The target is an HTH hxlR-type domain-containing protein from bacteria.

Target sequence: MRWEELSEQPCSLARVLAILGDRWTLLVLRDCFLGVRRFDDFERSLGVTRHVLADRLKRLVEAEILAKVPYQERPLREEYRLTEKGMELYPAILSLVNWGDRHLAGVEGPPLEHVHKHCGQHMHGVLVCSECGEPLHARDVTVREGLFWKGRLLRRG

Starting nanobody, numbered sequentially along the chain: QVQLQESGGGLVQPGGSLRLSCAASGRTFGVLETGWFRQAPGKGREFVASINVIYGYTDYTDSVKGRFTISRDNAKNTMYLQMNNLKPEDTATYYCARIDDSFGGPREEEYSHWGQGTQVTVSS

The two are predicted to dock like this:
Amino acid sequence: MRWEELSEQPCSLARVLAILGDRWTLLVLRDCFLGVRRFDDFERSLGVTRHVLADRLKRLVEAEILAKVPYQERPLREEYRLTEKGMELYPAILSLVNWGDRHLAGVEGPPLEHVHKHCGQHMHGVLVCSECGEPLHARDVTVREGLFWKGRLLRRG
Amino acid sequence: QVQLQESGGGLVQPGGSLRLSCAASGRTFGVLETGWFRQAPGKGREFVASINVIYGYTDYTDSVKGRFTISRDNAKNTMYLQMNNLKPEDTATYYCARIDDSFGGPREEEYSHWGQGTQVTVSS
């Protein structure tokens, strides 16, 4: 399959980037995982214009990664909360942070230490195979055609 | 386990001040937000103040803005509520609470650990 033909195919990473492929969007998500929920707190954290921030939060709500949730009724006040769909992004965010801690942190070490609540240890994430549990590295994974291409042939029968 | 213990409540005249403390013991790590709630007799529990543990951002219910200040001493795993210019309507049992995760439904339901409460009474 030639590279030019691949550019016209469905790509899950491209679909993800349509939602998250902006530095402000990823930083909003990181802040959500660190307990930031209010528009003004995101603005203080990121230093981005209110217009840009509002746009990014709107996209995350439309993608059902965040939800607007009331936290006060009188007067009504809403905050941004991760959905279950949004929480599923945590391993991806953690992996990026783990890589940044290893390669981009200064001599004083990473800005934050991650602690596993169950075992109490300072830790980093390890990606494992869903079928056998083995740790995965780049050379351990290969690809093949998915059902998208095979299903088109099967539909002719 | 996590255990939260409030202290510093008491009887005070209108216009007076109190400082509440909330000490955490057991698993003191893994906290994202801590806060104060209060419950007056015959009323539901209401949010008073919170502090994000990582960034230090604070939030207050409108009726206490400018009078109450929440703070945290991370080295002592202790949260404080400085209450100035107290009014009779501030009379309540004050509870400290913490959020370990940044998910879920209504704010009160997210608080996973609660203290036993300390009484604040404002009257002449």

All structures and effects on binding described here are computational predictions, not measurements.

The first candidate, F29Y in CDR1, is predicted to be neutral. The starting nanobody has no reliable placement on the target, and although the new tyrosine is modelled against target V115 and G120, that contact brings no clear gain. The start remains the parent sequence.

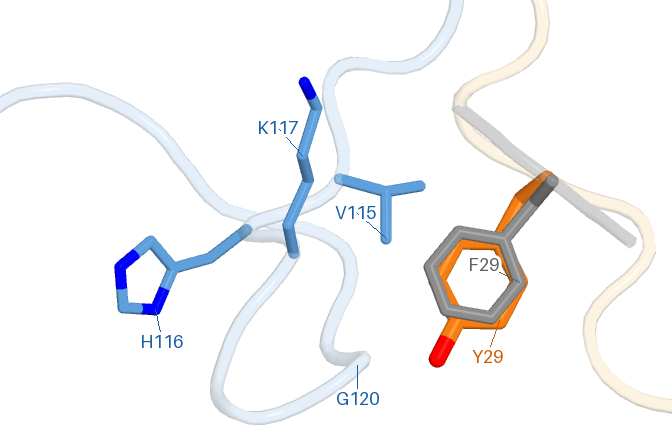
F29Y beside target V115, H116, K117 and G120, with the old side chain gray, the new one orange and target residues blue. Throughout, dashed lines are the polar contacts of just the one model drawn; the text goes by what most predictions agree on, which may be fewer bonds.

F29Y/F103S is predicted to bind more tightly than the start. Y29 again rests on target V115 and G120, while the backbone of S103 in CDR3 hydrogen-bonds to target R81. Since F29Y alone made no difference, the gain points to F103S, perhaps because a small side chain lets the loop approach the surface. Both swaps enter the parent sequence.

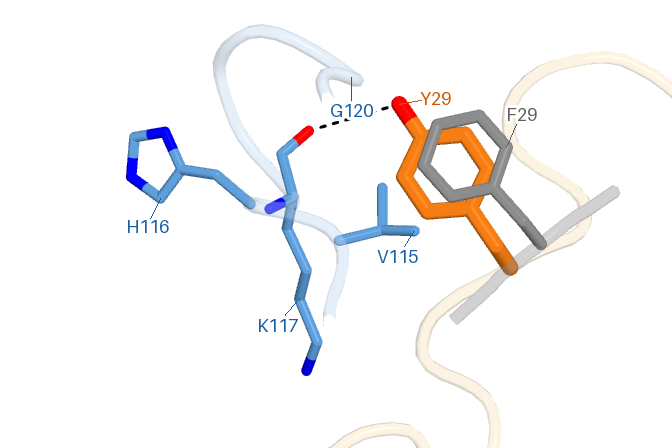
F29Y with target V115, H116, K117 and G120.

For N52I/Y55F/Y57V, all in CDR2, the predicted effect is strongly negative. In the parent, N52 hydrogen-bonds to the backbone of target L34 and G35, Y55 to target D31, and Y57 to the backbone of target S45. None of the new side chains can make those bonds, and the model no longer settles on a binding mode. The swaps cannot be judged separately here, and all are dropped.

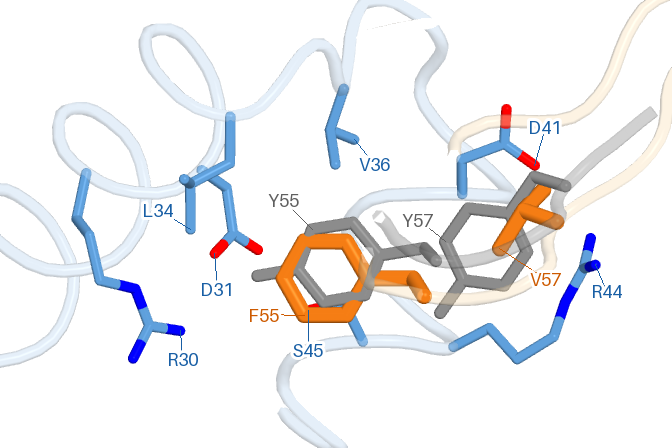
Y55F and Y57V near target D31, L34, V36, D41, R44 and S45.

S112A is computed to make no real difference. Neither serine nor alanine at this CDR3 position keeps in touch with the target, so the parent sequence stands.

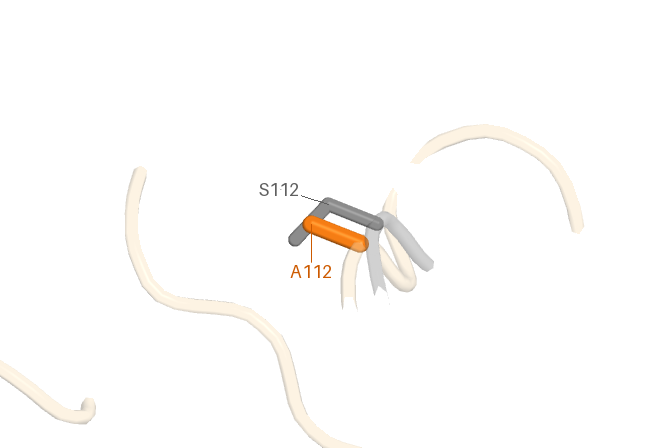
S112A, with no target residue near enough to draw.

Y55G is predicted to be highly deleterious and is discarded. The tyrosine lies against target D31, L34 and V36 and hydrogen-bonds to D31. Glycine offers neither ring nor hydroxyl, and may also loosen the loop. This swap alone leaves the complex without a dependable pose, which suggests that Y55 is an anchor.

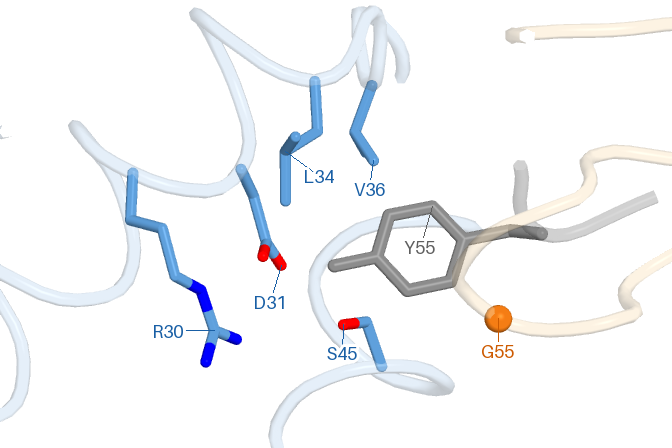
Y55G with target R30, D31, L34, V36 and S45.

S102P, in CDR3, is computed to be favorable and joins the parent sequence. The serine only grazes the target, whereas proline nestles against target F33, L82 and M87. Its compact nonpolar ring suits this hydrophobic patch and may also stiffen the loop. Binder S103 now reaches target M87 and binder P106 meets target Y71 and E79, although the salt bridge from binder D101 to target K117 is lost.

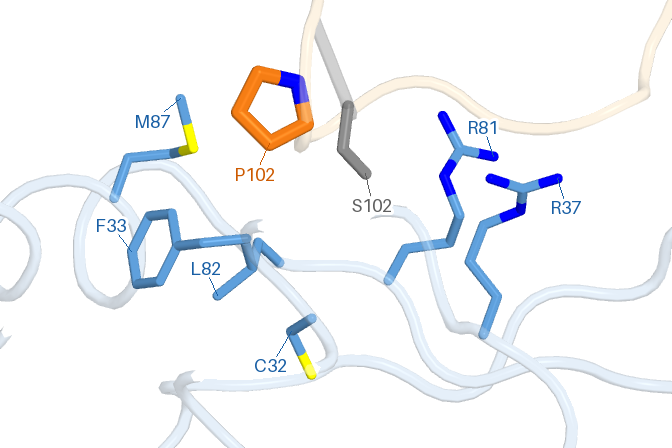
S102P among target F33, R37, R81, L82 and M87.

Y57L/R107N is predicted to bind more weakly and is not kept. Leucine stays against target D41 and R44 but gives up the tyrosine's packing and backbone hydrogen bond at target S45. In CDR3, N107 removes a positive charge from beside target R81 but finds no lasting contact. The shorter reach at position 57 is a plausible cause, though it is not isolated.

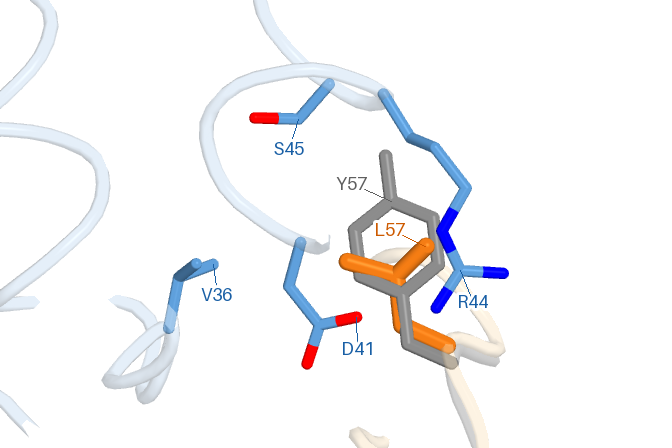
Y57L with target V36, D41, R44 and S45.

The predicted effect of V31A/N52I/P106I is positive, and all three swaps are carried forward. Binder position 31 in CDR1 has no persistent contact before or after. I52 trades a hydrogen bond to the backbone of target L34 for packing on target G35, and I106 lets go of target Y71 and E79. Elsewhere, binder E33 gains a salt bridge to target R38 while binder E110 loses one to target R81. These mixed changes do not clearly explain the gain, but they show that isoleucine can be accommodated at position 52.

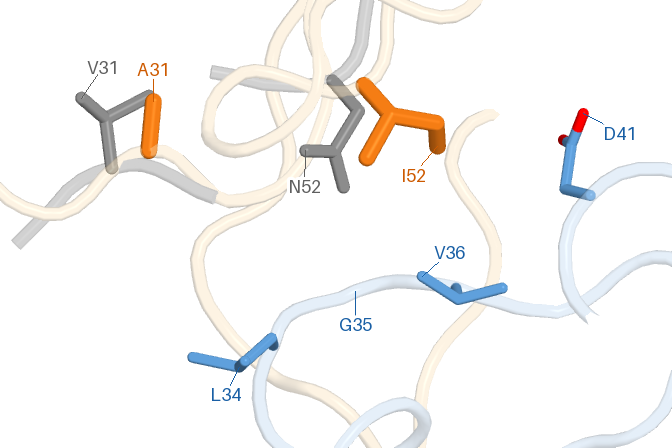
N52I and V31A with target L34, G35, V36 and D41.

Y57E is computed to be very unfavorable and is rejected. The tyrosine spans target D41, R44 and S45, and with glutamate no convincing complex forms. The swap removes the aromatic surface and probably puts a negative charge close to D41, which the nearby R44 apparently cannot offset.

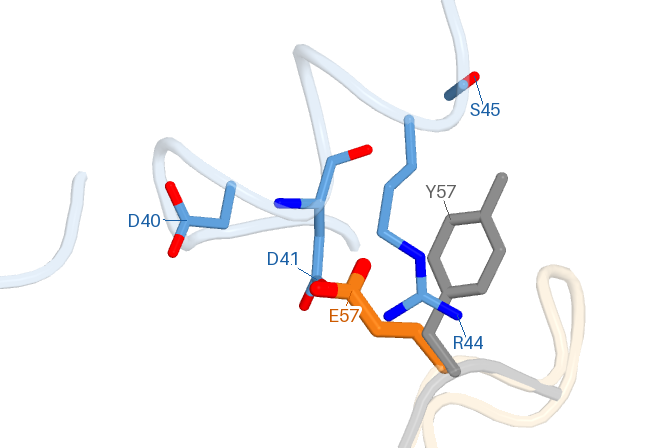
Y57E laid onto the parent's pose, with target D40, D41, R44 and S45.

Y55D/P102T/G104A is predicted to bind far more weakly, and the parent sequence is unchanged. Aspartate would face the like charge of target D31, threonine replaces the proline on the hydrophobic patch, and alanine restricts a glycine whose backbone hydrogen-bonds to target R37. Any of these could account for the loss of a defined pose.

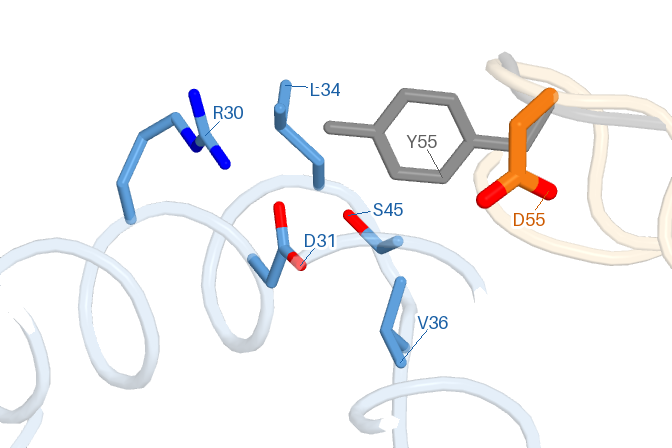
Y55D superposed on the parent's pose, with target R30, D31, L34, V36 and S45.

With Y57I/P102F/S103F, the predicted effect is sharply negative, and the candidate is set aside. Isoleucine cannot reproduce the tyrosine's hydrogen bond to target S45, and the phenylalanines add bulk where small residues sat against target F33, L82 and M87. The model cannot place this binder reliably. Crowding in CDR3 would fit the earlier gain with F103S, but the individual effects are unresolved.

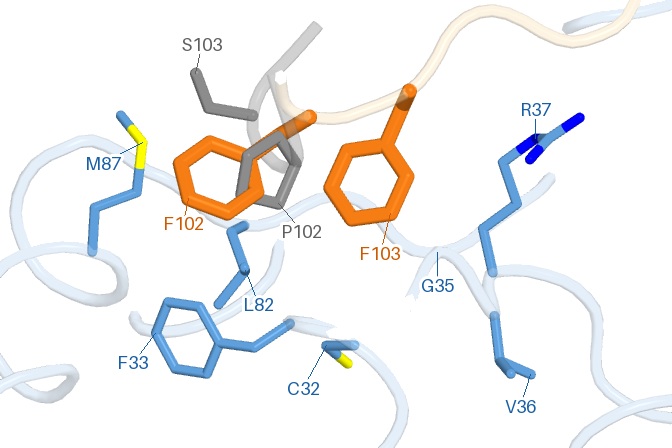
P102F and S103F near target F33, R37, L82 and M87.

P102Y is predicted to be deleterious, so proline stays. The tyrosine leaves target F33, L82 and M87 and instead lies along target G35 and R37, hydrogen-bonding to the G35 backbone. Binder E33 also loses its salt bridge to target R38. The larger ring seems not to fit the proline's niche, and its new contacts do not compensate.

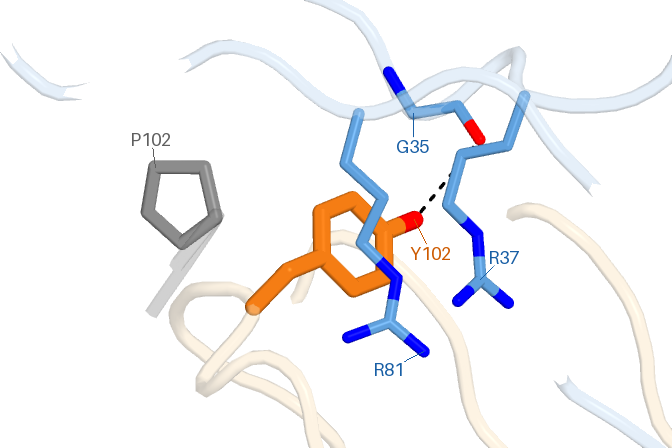
P102Y with target G35, R37 and R81, the old binder laid onto the new pose.

Y29M/E33L/G105L is computed to be strongly unfavorable and goes no further. Methionine keeps target V115 but loses the tyrosine's contact with G120 and its hydrogen bond to the K117 backbone. Leucine at binder position 33 forfeits salt bridges to target R37 and R38. L105 does pack against target R81, but the combination seems to surrender too many polar contacts.

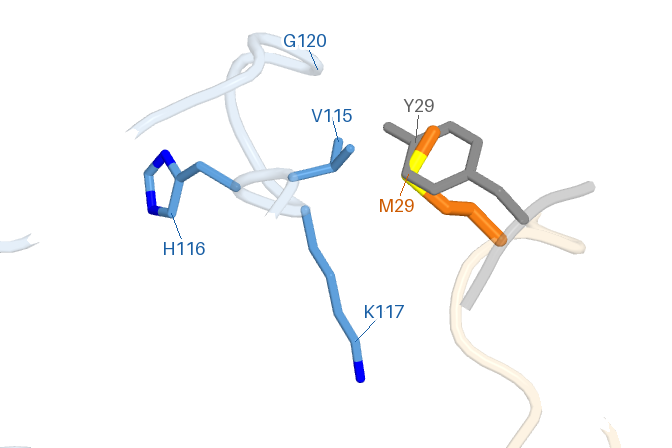
Y29M beside target V115, H116, K117 and G120.

I52N/P102V is predicted to bind much more weakly, and neither swap is retained. Asparagine recovers its hydrogen bond to the backbone of target L34 in place of packing on G35. Valine still touches target L82 and M87 but misses F33, and it lacks proline's backbone constraint. The binder's E33 salt bridge to target R38 also disappears. How the loss divides between the swaps is unknown.

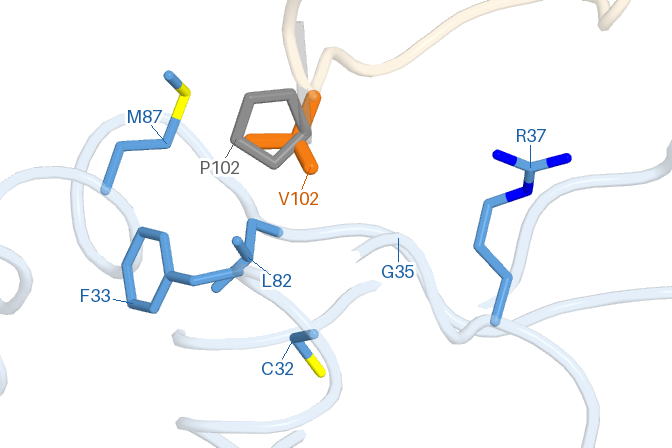
P102V among target F33, G35, R37, L82 and M87.

The predicted effect of Y55D/S103R is heavily negative, leaving the parent sequence in place. Aspartate again replaces the tyrosine bonded to target D31, while arginine puts a long, charged side chain where serine rested on target M87. No consistent pose emerges. Since Y55G was so damaging alone, losing the tyrosine may be explanation enough.

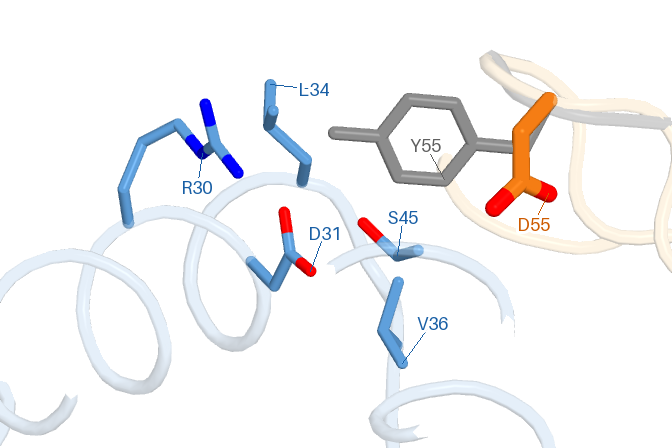
Y55D laid onto the parent's pose, with target R30, D31, L34, V36 and S45.

G105S is predicted to be beneficial and is added to the parent sequence. Glycine only brushes target E79 and R81, whereas serine hydrogen-bonds to E79 and packs against R81. A small hydroxyl seems well matched to this charged strand surface. Binder I52 also gains target V36 and D41, and binder I54 reaches target L112, though P102 slips off target L82.

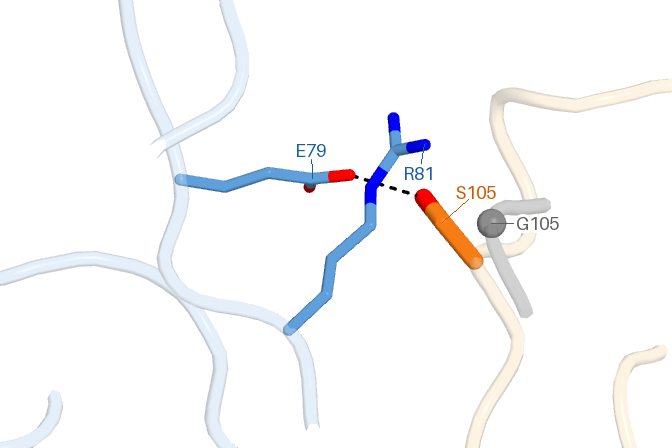
G105S with target E79 and R81.

T34M is predicted to be neutral and is not adopted. Neither threonine nor methionine at this CDR1 position makes a sustained contact with the target.

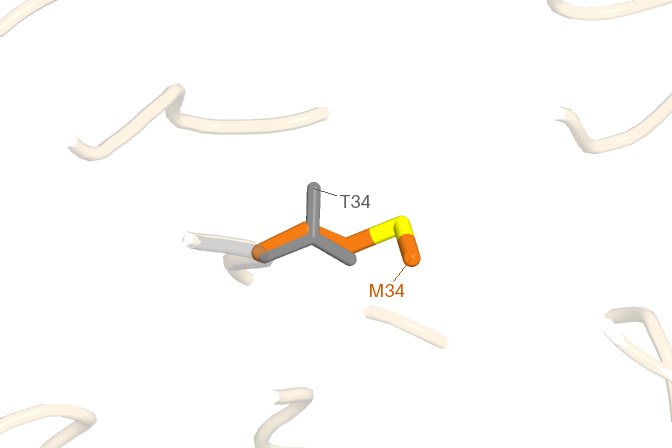
T34M, with no target residue within drawing range.

Y55F/Y57L/R107Y is computed to be highly unfavorable and is dropped. F55 preserves the packing on target D31, L34 and V36 but cannot hydrogen-bond to D31, and L57 falls short of target S45. Y107 keeps target Y71 but loses the arginine's salt bridge to target E79. The binder's D62 salt bridge to target R77 goes too. Nonpolar contact alone appears insufficient, although no single swap can be blamed.

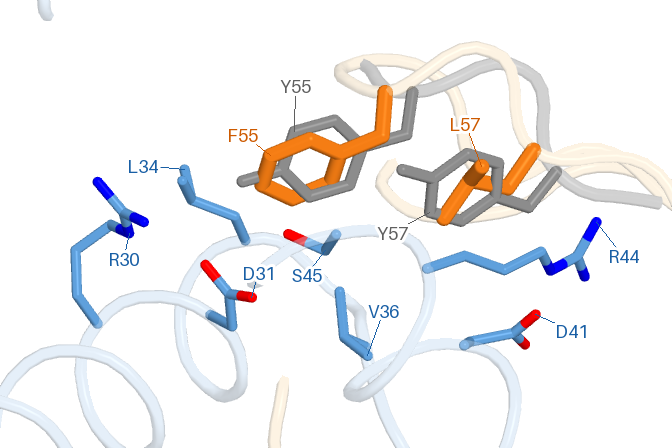
Y55F and Y57L with target D31, L34, V36, D41, R44 and S45.

The best design carries F29Y/V31A/N52I/S102P/F103S/G105S/P106I. It has a confidently modelled interface and is predicted to bind far more tightly than the start.

Final sequence: QVQLQESGGGLVQPGGSLRLSCAASGRTYGALETGWFRQAPGKGREFVASIIVIYGYTDYTDSVKGRFTISRDNAKNTMYLQMNNLKPEDTATYYCARIDDPSGSIREEEYSHWGQGTQVTVSS

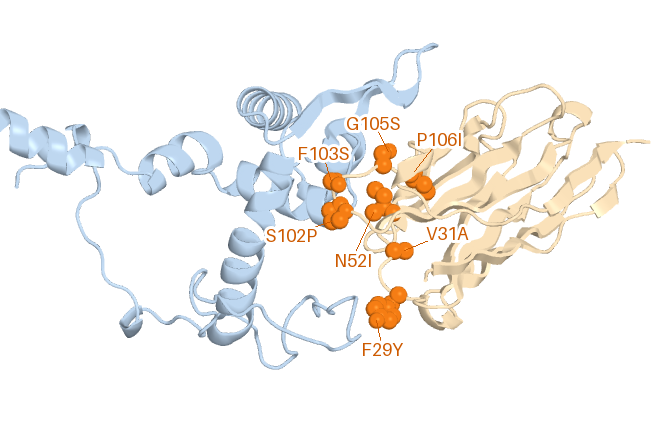
The final complex, with the target pale blue, the binder pale orange and side chains that differ from the start as orange spheres.

Against this target, the predictions favor tyrosines at binder positions 55 and 57. Y55 covers target L34 and V36 while hydrogen-bonding to D31, and Y57 spans target D41, R44 and S45. In CDR3 they favor compact residues: proline at 102 against target F33 and M87, and serine at 103 against M87 and at 105 beside E79 and R81. Between them, the backbone of G104 bonds to target R37.

Support comes from binder Y29 on target V115, K117 and G120, and binder I52 on target V36 and D41, though neither is shown to help alone. Salt bridges from binder D59, D62 and E108 to target R38, R77 and R81, and from binder R107 to target E79, suggest keeping those charges, but none was tested singly. The predictions disfavor removing either CDR2 tyrosine, placing acidic residues near target D31 or D41, and putting large aromatic rings at binder positions 102 and 103. Swaps at binder positions 34 and 112, which make no lasting target contact, bring no predicted gain.